# Designing a nanobody against a DUF3906 protein

How does a protein grip a surface where charged and oily groups lie side by side? Charges need partners or water, while aromatic rings favor burial. A nanobody (VHH) meets this problem on the DUF3906 domain-containing protein from Thermoactinomycetaceae, at a site spanning helix and strand. All structures and effects here come from comparing computed models, not from measurements.

Target: MSRELYLYRLVAEKEPDGSYNVIVLAPTEEKAFEYAEKELERYTIKTPAVKEWVIEEKKRVRQGTGYVLNGSERKENDK

Starting nanobody: EVQLVESGGGLVQAGGSLRLSCAASGFTLSDYDAYWYRQAPGKEREWVAAITTSGTTGYADSVKGRFTISRDNSKNTVYLQMNSLKPEDTAVYYCNVKLPGDDDEANRYWGQGTQVTVSS

Structure prediction before any mutation:
């Protein structure tokens, strides 16, 4: 059975508040979690204190696959 | 001897709660990332939750907000608190730890599993 890749969007919930959206290609949810954690480490000089990761979305990869991210991850009064 | 032993499964009505335990012996559980998986009859085994050596947790979308993984190092045990259970949560639940190595499946210690059955 060939392994298919999926485009996952995960949310990393930080302490005490806030979050990151992390998007990775992975064959499974466990690998998506693993890759997302490593990607956040590469993104930051000092790894933030992440309380938990949750997979929010999963899509089969094909031409035009993508996600729309809402900028509301910032505080509402930030524009 | 190295062992992982799951317990706490059973029959529960929808909306109910169960707490699963995964007790380790023969090694220090907190030295390894630990995972809960589940497998329903006729389906592939699926990842449910993870807790890393640093204590960071991760959850599959299907259990988000309902399940909580935790670890008690003094008891060498990983837990899965399952709330708001649904019939689709019915499965055998397994814990495992991931050992260093190239082959993820070959480098895991698995428990025997514990059956969770959620009735409507």
């Amino acid at each position: 059975m060939s392994r298919e890749l999926y485009l996952y969007r995960l949310v990393a919930e930080k302490e005490p508040d806030g979050s990151y959206n992390v998007i990775v290609l992975a064959p499974t949810e466990e690998k998506a979690f693993e890759y997302a954690e490593k990607e956040l480490e590469r993104y930051t000089i000092k790894t933030p204190a992440v309380k938990e990761w949750v997979i929010e979305e999963k899509k089969r990869v094909r031409q035009g696959t993508g996600y729309v991210l809402n900028g509301s991850e910032r505080k509402e009064n930030d524009k | 001897e190295v062992q992982l032993v799951e317990s706490g499964g059973g029959l529960v009505q929808a909306g109910g709660s169960l707490r699963l335990s995964c007790a380790a012996s023969g090694f220090t559980l907190s030295d390894y990332d630990a995972y809960w998986y589940r497998q329903a009859p006729g389906k592939e085994r699926e990842w449910v939750a993870a807790i890393t050596t640093s204590g960071t947790t991760g959850y599959a979308d299907s259990v988000k907000g309902r399940f909580t993984i935790s670890r008690d190092n003094s008891k060498n045990t990983v837990y899965l608190q399952m709330n708001s259970l649904k019939p689709e949560d019915t499965a055998v639940y397994y814990c495992n730890v991931k050992l260093p190595g190239d082959d993820d499946e070959a480098n895991r210690y698995w428990g025997q599993g514990t059956q969770v059955t959620v009735s409507s």

Numbering is sequential along each chain, not by an antibody scheme. The target's helical surface presents E29, E30, K31, F33 and E37, and loop residue V50 leads into a strand running from K51 to E56. The nanobody's CDR2 pairs with that strand, while CDR1, CDR3 and framework residues meet the helix.

Every substitution is in the binder. Each trial is compared with the template, the best design so far.

## Trial 1: T56L and Y59S

In CDR2, T56 rests on target V50, while Y59 lies against target E52 and forms backbone hydrogen bonds with W53 and I55. What do leucine at 56 and serine at 59 do?

Prediction: The modelled interaction gets weaker, and no reliable binding arrangement emerges. Serine may leave E52 uncovered, though leucine could also be responsible.

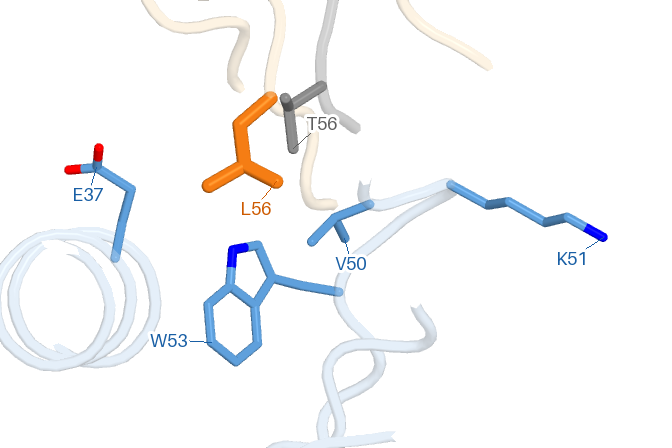
T56L near target E37, V50, K51 and W53, with the old side chain gray, the new one orange and target residues blue. The close-ups each come from a single predicted structure, whose polar contacts are dashed; some don't hold up in repeat predictions, and the text doesn't count them.

## Trial 2: T52V and T57K

CDR2's T52 touches target F33, and T57 pairs through its backbone with target W53. How do valine and lysine compare?

Prediction: This design is predicted to bind better and becomes the template. Both contacts persist. Valine swaps threonine's hydroxyl for a methyl, which plausibly suits the phenyl ring, and lysine adds positive charge near an acidic surface. Their contributions cannot be separated.

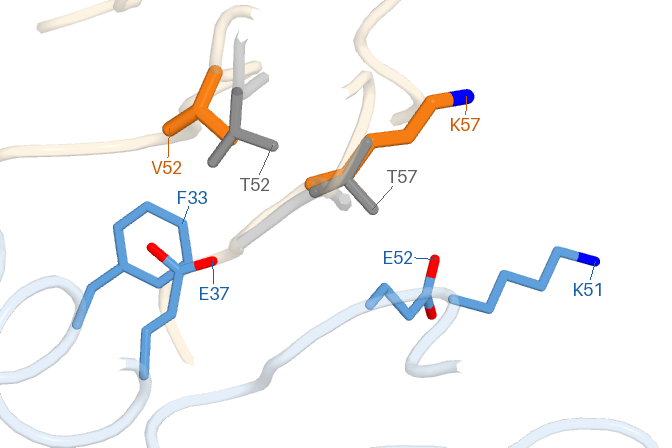
T52V and T57K with target F33, E37, K51 and E52.

## Trial 3: T56S and K98P

In this template, T56 only grazes target E37, V50, K51 and W53, and CDR3's K98 grazes target E30. What follows from serine at 56 and proline at 98?

Prediction: The pair is predicted to be strongly deleterious, with no dependable placement of the binder. Such light contacts hardly explain the loss, but proline may distort CDR3.

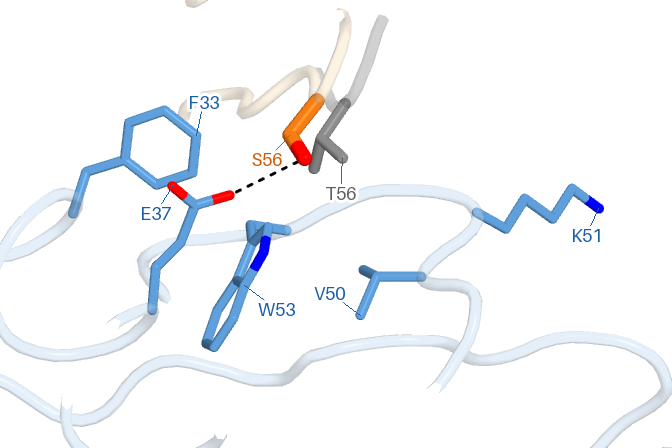
T56S beside target F33, E37, V50, K51 and W53.

## Trial 4: Y59M and R108K

Y59 covers target E52, and CDR3's R108 forms a salt bridge with target E30. How do methionine and lysine fare there?

Prediction: A weaker binder is expected. M59 only brushes the strand, and K108 scarcely reaches E30. A flat ring and arginine's broad charged group may hold these contacts more steadily.

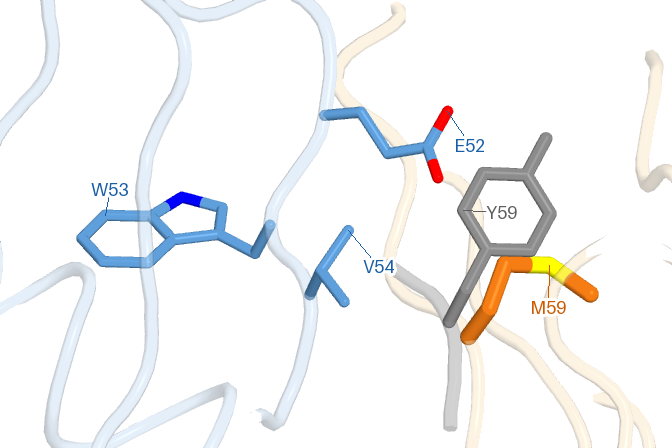
Y59M with target E52, W53 and V54.

## Trial 5: V52I and R108K

V52 sits on target F33, and R108 pairs with target E30. What happens with isoleucine at 52 and lysine at 108?

Prediction: The variant is predicted to bind more weakly. Yet I52 touches both F33 and target E37, K108 keeps the salt bridge, and binder Y35 gains a hydrogen bond to target E34. The contacts do not explain this result.

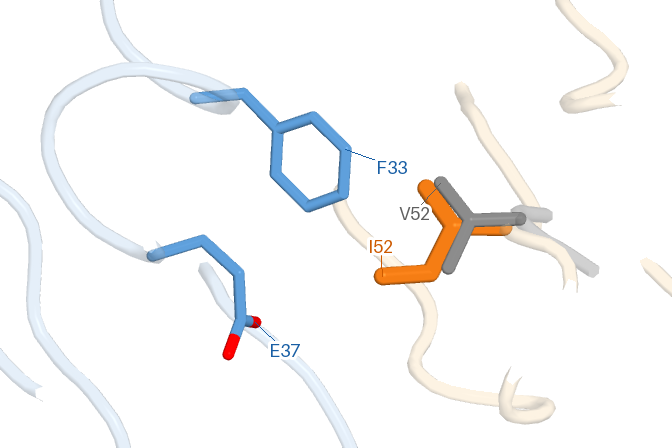
V52I beside target F33 and E37.

## Trial 6: Y35H and R108H

CDR1's Y35 leans on target E30, the salt-bridge partner of R108. What does histidine do at both positions?

Prediction: The design is predicted to bind worse. H35 still touches E30, but H108 makes no lasting contact, and binder Y37 loses its hydrogen bond to E30. Binder K98 picks up a salt bridge there, apparently too little compensation. Histidine, usually uncharged, is probably a poor substitute for arginine.

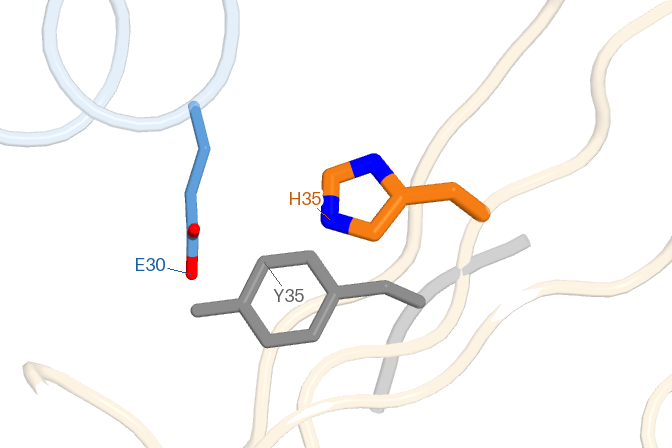
Y35H next to target E30.

## Trial 7: Y59R and D103P

Y59 lies on target E52, while CDR3's D103 pairs with target K31 and sits near the like-charged E34. What about arginine at 59 and proline at 103?

Prediction: These substitutions are predicted to be deleterious. R59 forms a salt bridge with E52, as binder K98 does with target E30, but the backbone bond to target I55 disappears and P103 leaves K31 behind. The new charge pairs apparently fail to repay those losses.

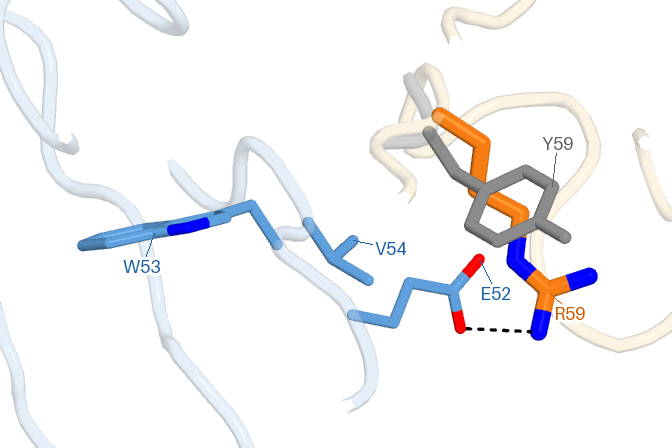
Y59R with target E52, W53 and V54.

## Trial 8: V52I and G58Y

V52 contacts target F33, and CDR2's G58 lightly touches F33 and target W53. How does the interface respond to isoleucine and tyrosine?

Prediction: The modelled interaction gets much weaker, and the binder's position becomes uncertain. I52 still allowed docking in trial 5, so suspicion falls on tyrosine crowding the two target rings.

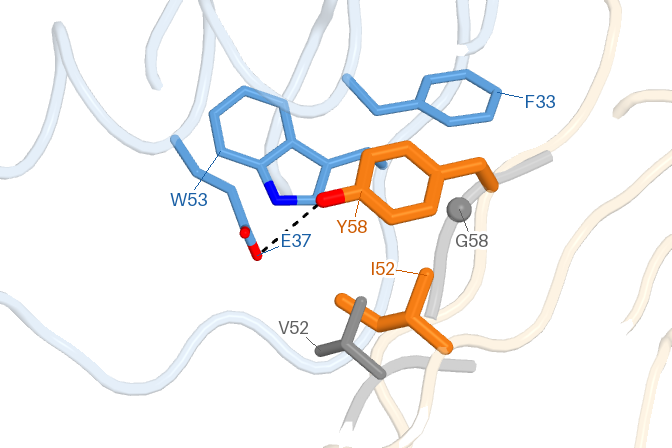
V52I and G58Y near target F33, E37 and W53.

## Trial 9: A50M and Y59S

CDR2's A50 sits against target F33, and Y59 against target E52. What do methionine and serine bring?

Prediction: A much weaker binder is expected, with no trustworthy model of the complex. Methionine may not fit beside F33, although Y59S also accompanied uncertain docking in trial 1.

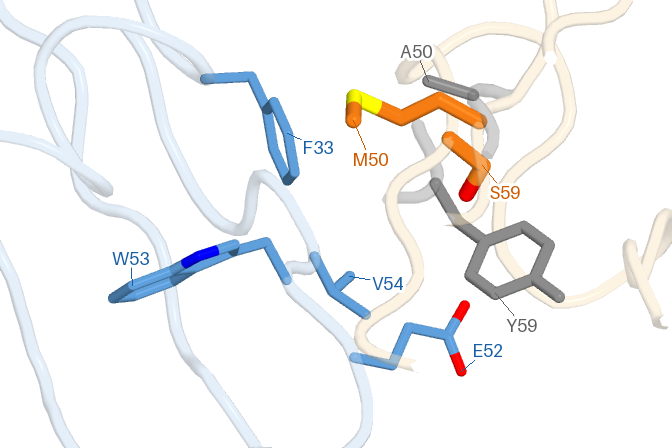
A50M and Y59S with target F33, E52, W53 and V54.

## Trial 10: V52F and Y59F

V52 meets target F33, while Y59 lines the target strand at E52. What if both become phenylalanine?

Prediction: The variant is predicted to bind far worse and finds no convincing orientation. Position 59 loses only a hydroxyl, so the added bulk at 52 is the likelier cause.

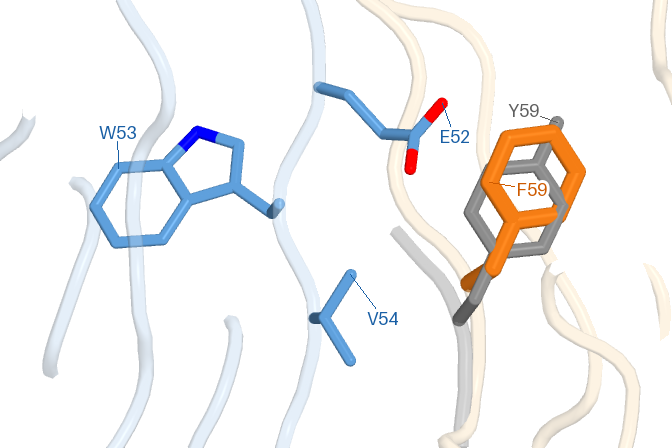
Y59F beside target E52, W53 and V54.

## Trial 11: T56Q, G58A and Y59F

T56 skims target E37, V50, K51 and W53, G58 skims target F33 and W53, and Y59 covers target E52. How do glutamine, alanine and phenylalanine fare together?

Prediction: This design is predicted to bind far more tightly and becomes the template. Q56 nestles against F33, E37, V50 and W53 and hydrogen bonds to the V50 backbone. A58 presses on both rings, and F59 preserves tyrosine's contacts, although binder W47 lets go of target E30 and F33. Better filling around the rings probably drives the gain, but no substitution is tested alone.

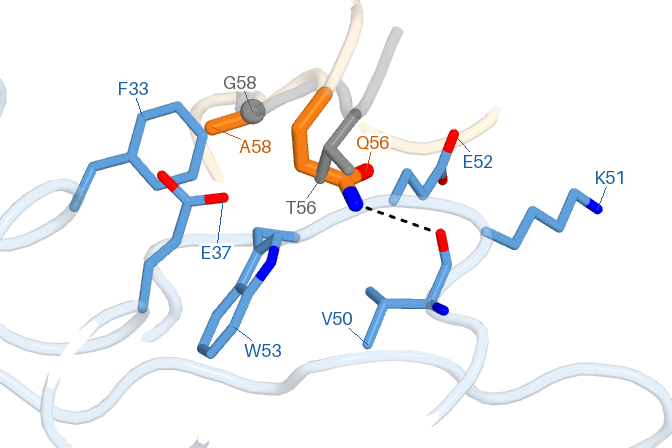
T56Q and G58A among target F33, E37, V50 and W53.

## Trial 12: A58L and R108Y

A58 now contacts target F33 and W53, and R108 still pairs with target E30. What is the effect of leucine at 58 and tyrosine at 108?

Prediction: The pair is predicted to be severely deleterious, leaving no credible docked structure. Leucine may overfill a space that accepts a methyl, and tyrosine cannot form the salt bridge.

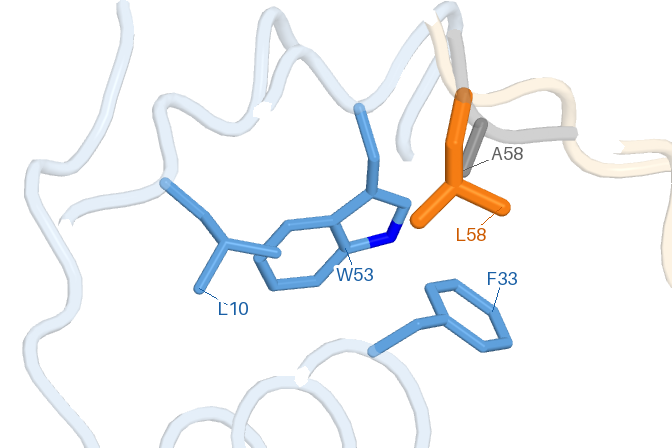
A58L near target L10, F33 and W53.

## Trial 13: V52T, Q56T and K57T

V52 touches target F33, Q56 reaches target F33, E37, V50 and W53, and K57 pairs with the W53 backbone. What if all three return to threonine?

Prediction: The modelled interaction gets far weaker. T52 keeps F33, and T57 even adds a hydrogen bond to the target K51 backbone, but T56 retains only packing on V50. Glutamine's lost reach is a plausible cause, and A58 and F59 do not sustain the gain by themselves.

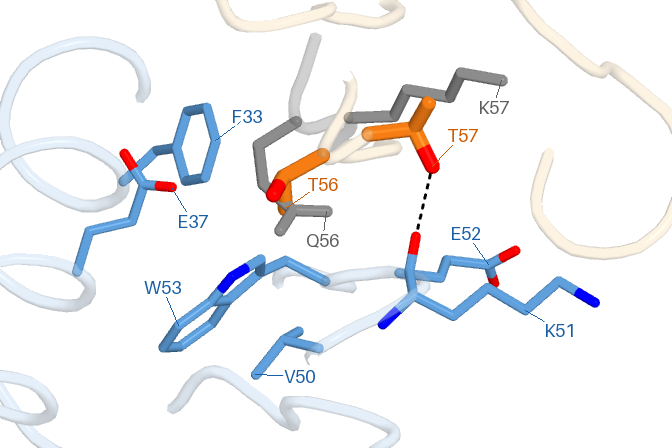
Q56T and K57T with target F33, E37, V50, K51, E52 and W53.

## Trial 14: D33N and L99P

Neither D33 in the binder's CDR1 nor L99 in CDR3 touches the target consistently. What do asparagine and proline change?

Prediction: The pair is predicted to be beneficial and joins the template. Neither new residue makes a lasting contact, but binder K98 no longer sits near the like-charged target K31. Removing a negative charge near an acidic helix, or stiffening CDR3, might help indirectly.

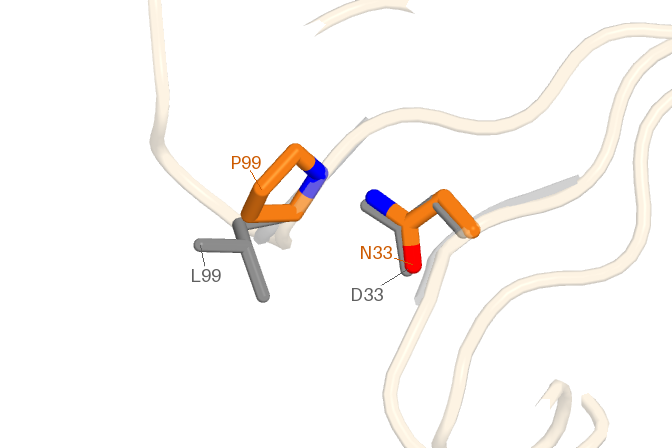
D33N and L99P, with no target residue close enough to be drawn.

## Trial 15: Y35K and R108D

Y35 packs against target E30, and R108 balances its charge. What happens with lysine at 35 and aspartate at 108?

Prediction: This variant is predicted to bind much more weakly. K35 forms a salt bridge with E30, but D108 makes no stable contact, probably because it is repelled. Binder Q56 also loses its hydrogen bond to target V50, and binder D103 its bridge to target K31.

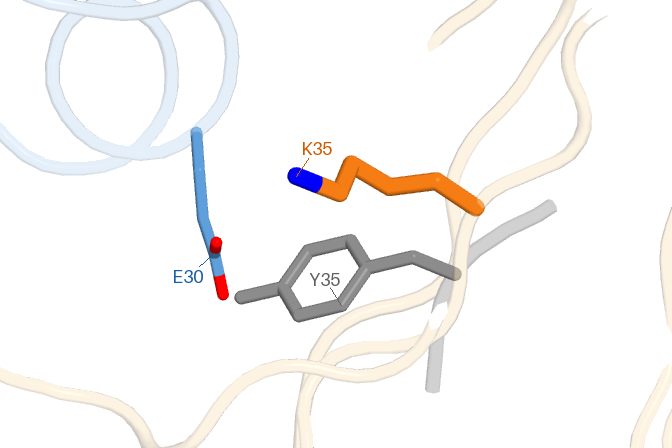
Y35K beside target E30.

## Trial 16: Y35N, F59V and R108H

Y35 and R108 both engage target E30, while F59 rests on target E52. How do asparagine at 35, valine at 59 and histidine at 108 perform?

Prediction: The result is expected to be a weaker binder. V59 keeps the strand contacts, and binder K64 gains a salt bridge to target E13. However, N35 hardly reaches E30 and H108 disengages, suggesting that the loss arises around that glutamate.

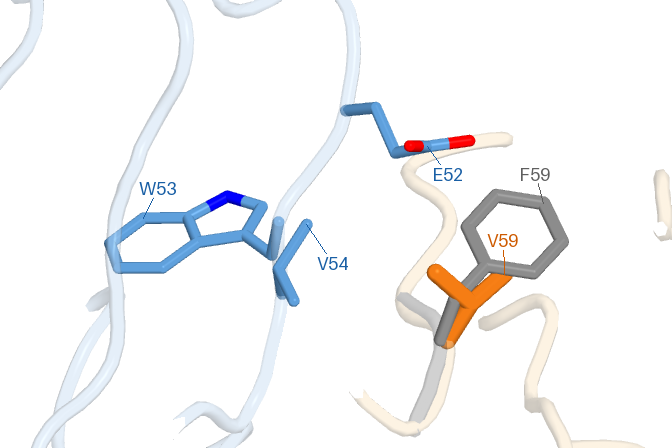
F59V with target E52, W53 and V54.

## Trial 17: Y35L, Q56I and K57F

Y35 touches target E30, Q56 bonds to the target V50 backbone, and K57 pairs with target W53. What comes of leucine, isoleucine and phenylalanine, respectively?

Prediction: The design is predicted to bind much worse, and its placement is unresolved. Isoleucine cannot make glutamine's side-chain hydrogen bond, but any of the three could contribute.

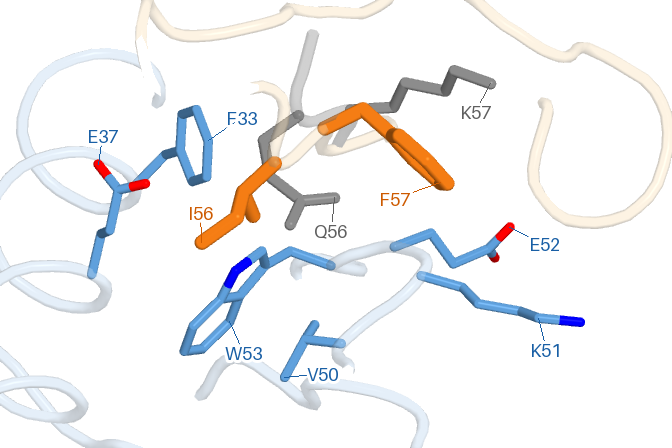
Q56I and K57F near target F33, E37, V50, K51, E52 and W53.

## Trial 18: K57I and N96R

K57 holds target W53 through its backbone, and CDR3's N96 brushes target E30. What do isoleucine at 57 and arginine at 96 do?

Prediction: The pair is predicted to be roughly neutral, so the template stays. I57 keeps the backbone bond and touches target E52, R96 forms a salt bridge with E30, and binder N33 bonds to target E34. Binder Q56 gains a hydrogen bond to W53 but stops packing against it, F33 and V50. Gains and losses seem to cancel.

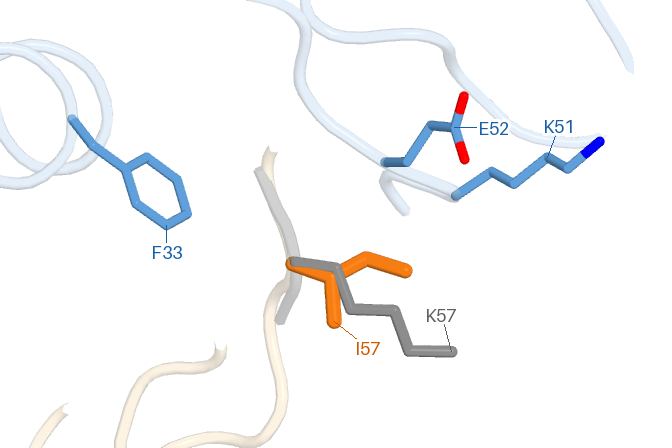
K57I beside target F33, K51 and E52.

## Trial 19: Q56W and F59R

Q56 contacts target F33, E37, V50 and W53, and F59 covers target E52. How do tryptophan and arginine compare?

Prediction: A far weaker binder is expected. W56 reaches target T47 but gives up F33 and the hydrogen bond to V50. R59 keeps the backbone pairing and trades packing on E52 for a salt bridge. Size and charge apparently do not replace a close fit.

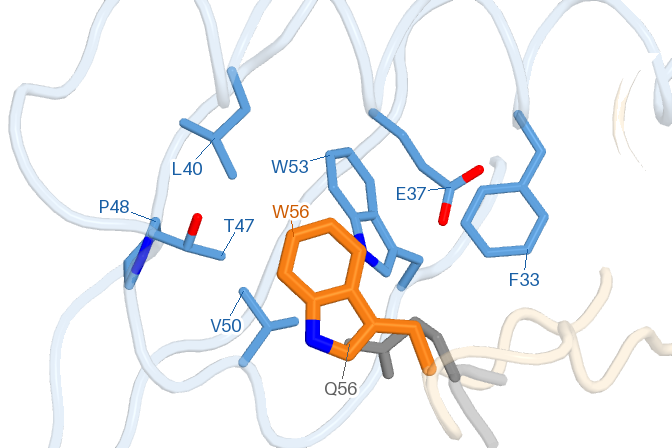
Q56W among target F33, E37, T47, V50 and W53.

## What this target wants

The best design comes from trial 14 and carries D33N, T52V, T56Q, T57K, G58A, Y59F and L99P. Its interface is modelled with confidence, and it is predicted to bind far better than the starting nanobody.

Final nanobody: EVQLVESGGGLVQAGGSLRLSCAASGFTLSDYNAYWYRQAPGKEREWVAAIVTSGQKAFADSVKGRFTISRDNSKNTVYLQMNSLKPEDTAVYYCNVKPPGDDDEANRYWGQGTQVTVSS

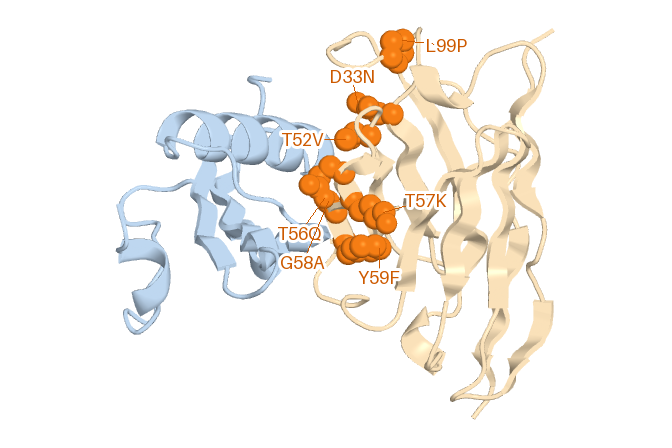
The final complex, with the target pale blue, the binder pale orange and side chains that differ from the start as orange spheres.

The predictions favor compact nonpolar side chains around target F33 and W53, namely binder A50, V52 and A58. Beside them, glutamine at 56 combines packing with a hydrogen bond to the target V50 backbone. Binder positions 57 and 59 pair with the target strand through their backbones. Position 57 appears to accept lysine or isoleucine, while the best designs keep an aromatic ring at 59.

The models also favor surrounding target E30 with binder Y35, Y37 and R108. Binder D103 pairs with target K31, framework K64 pairs with target E56, and framework W47 covers target E29 and I55. Away from direct contact, N33 and P99 are favored together.

Since every trial combines substitutions, these preferences are inferences. They argue against extra bulk at binder positions 50, 52 and 58, against replacing Q56 or R108, and against buying a new salt bridge at the cost of existing packing or hydrogen bonds.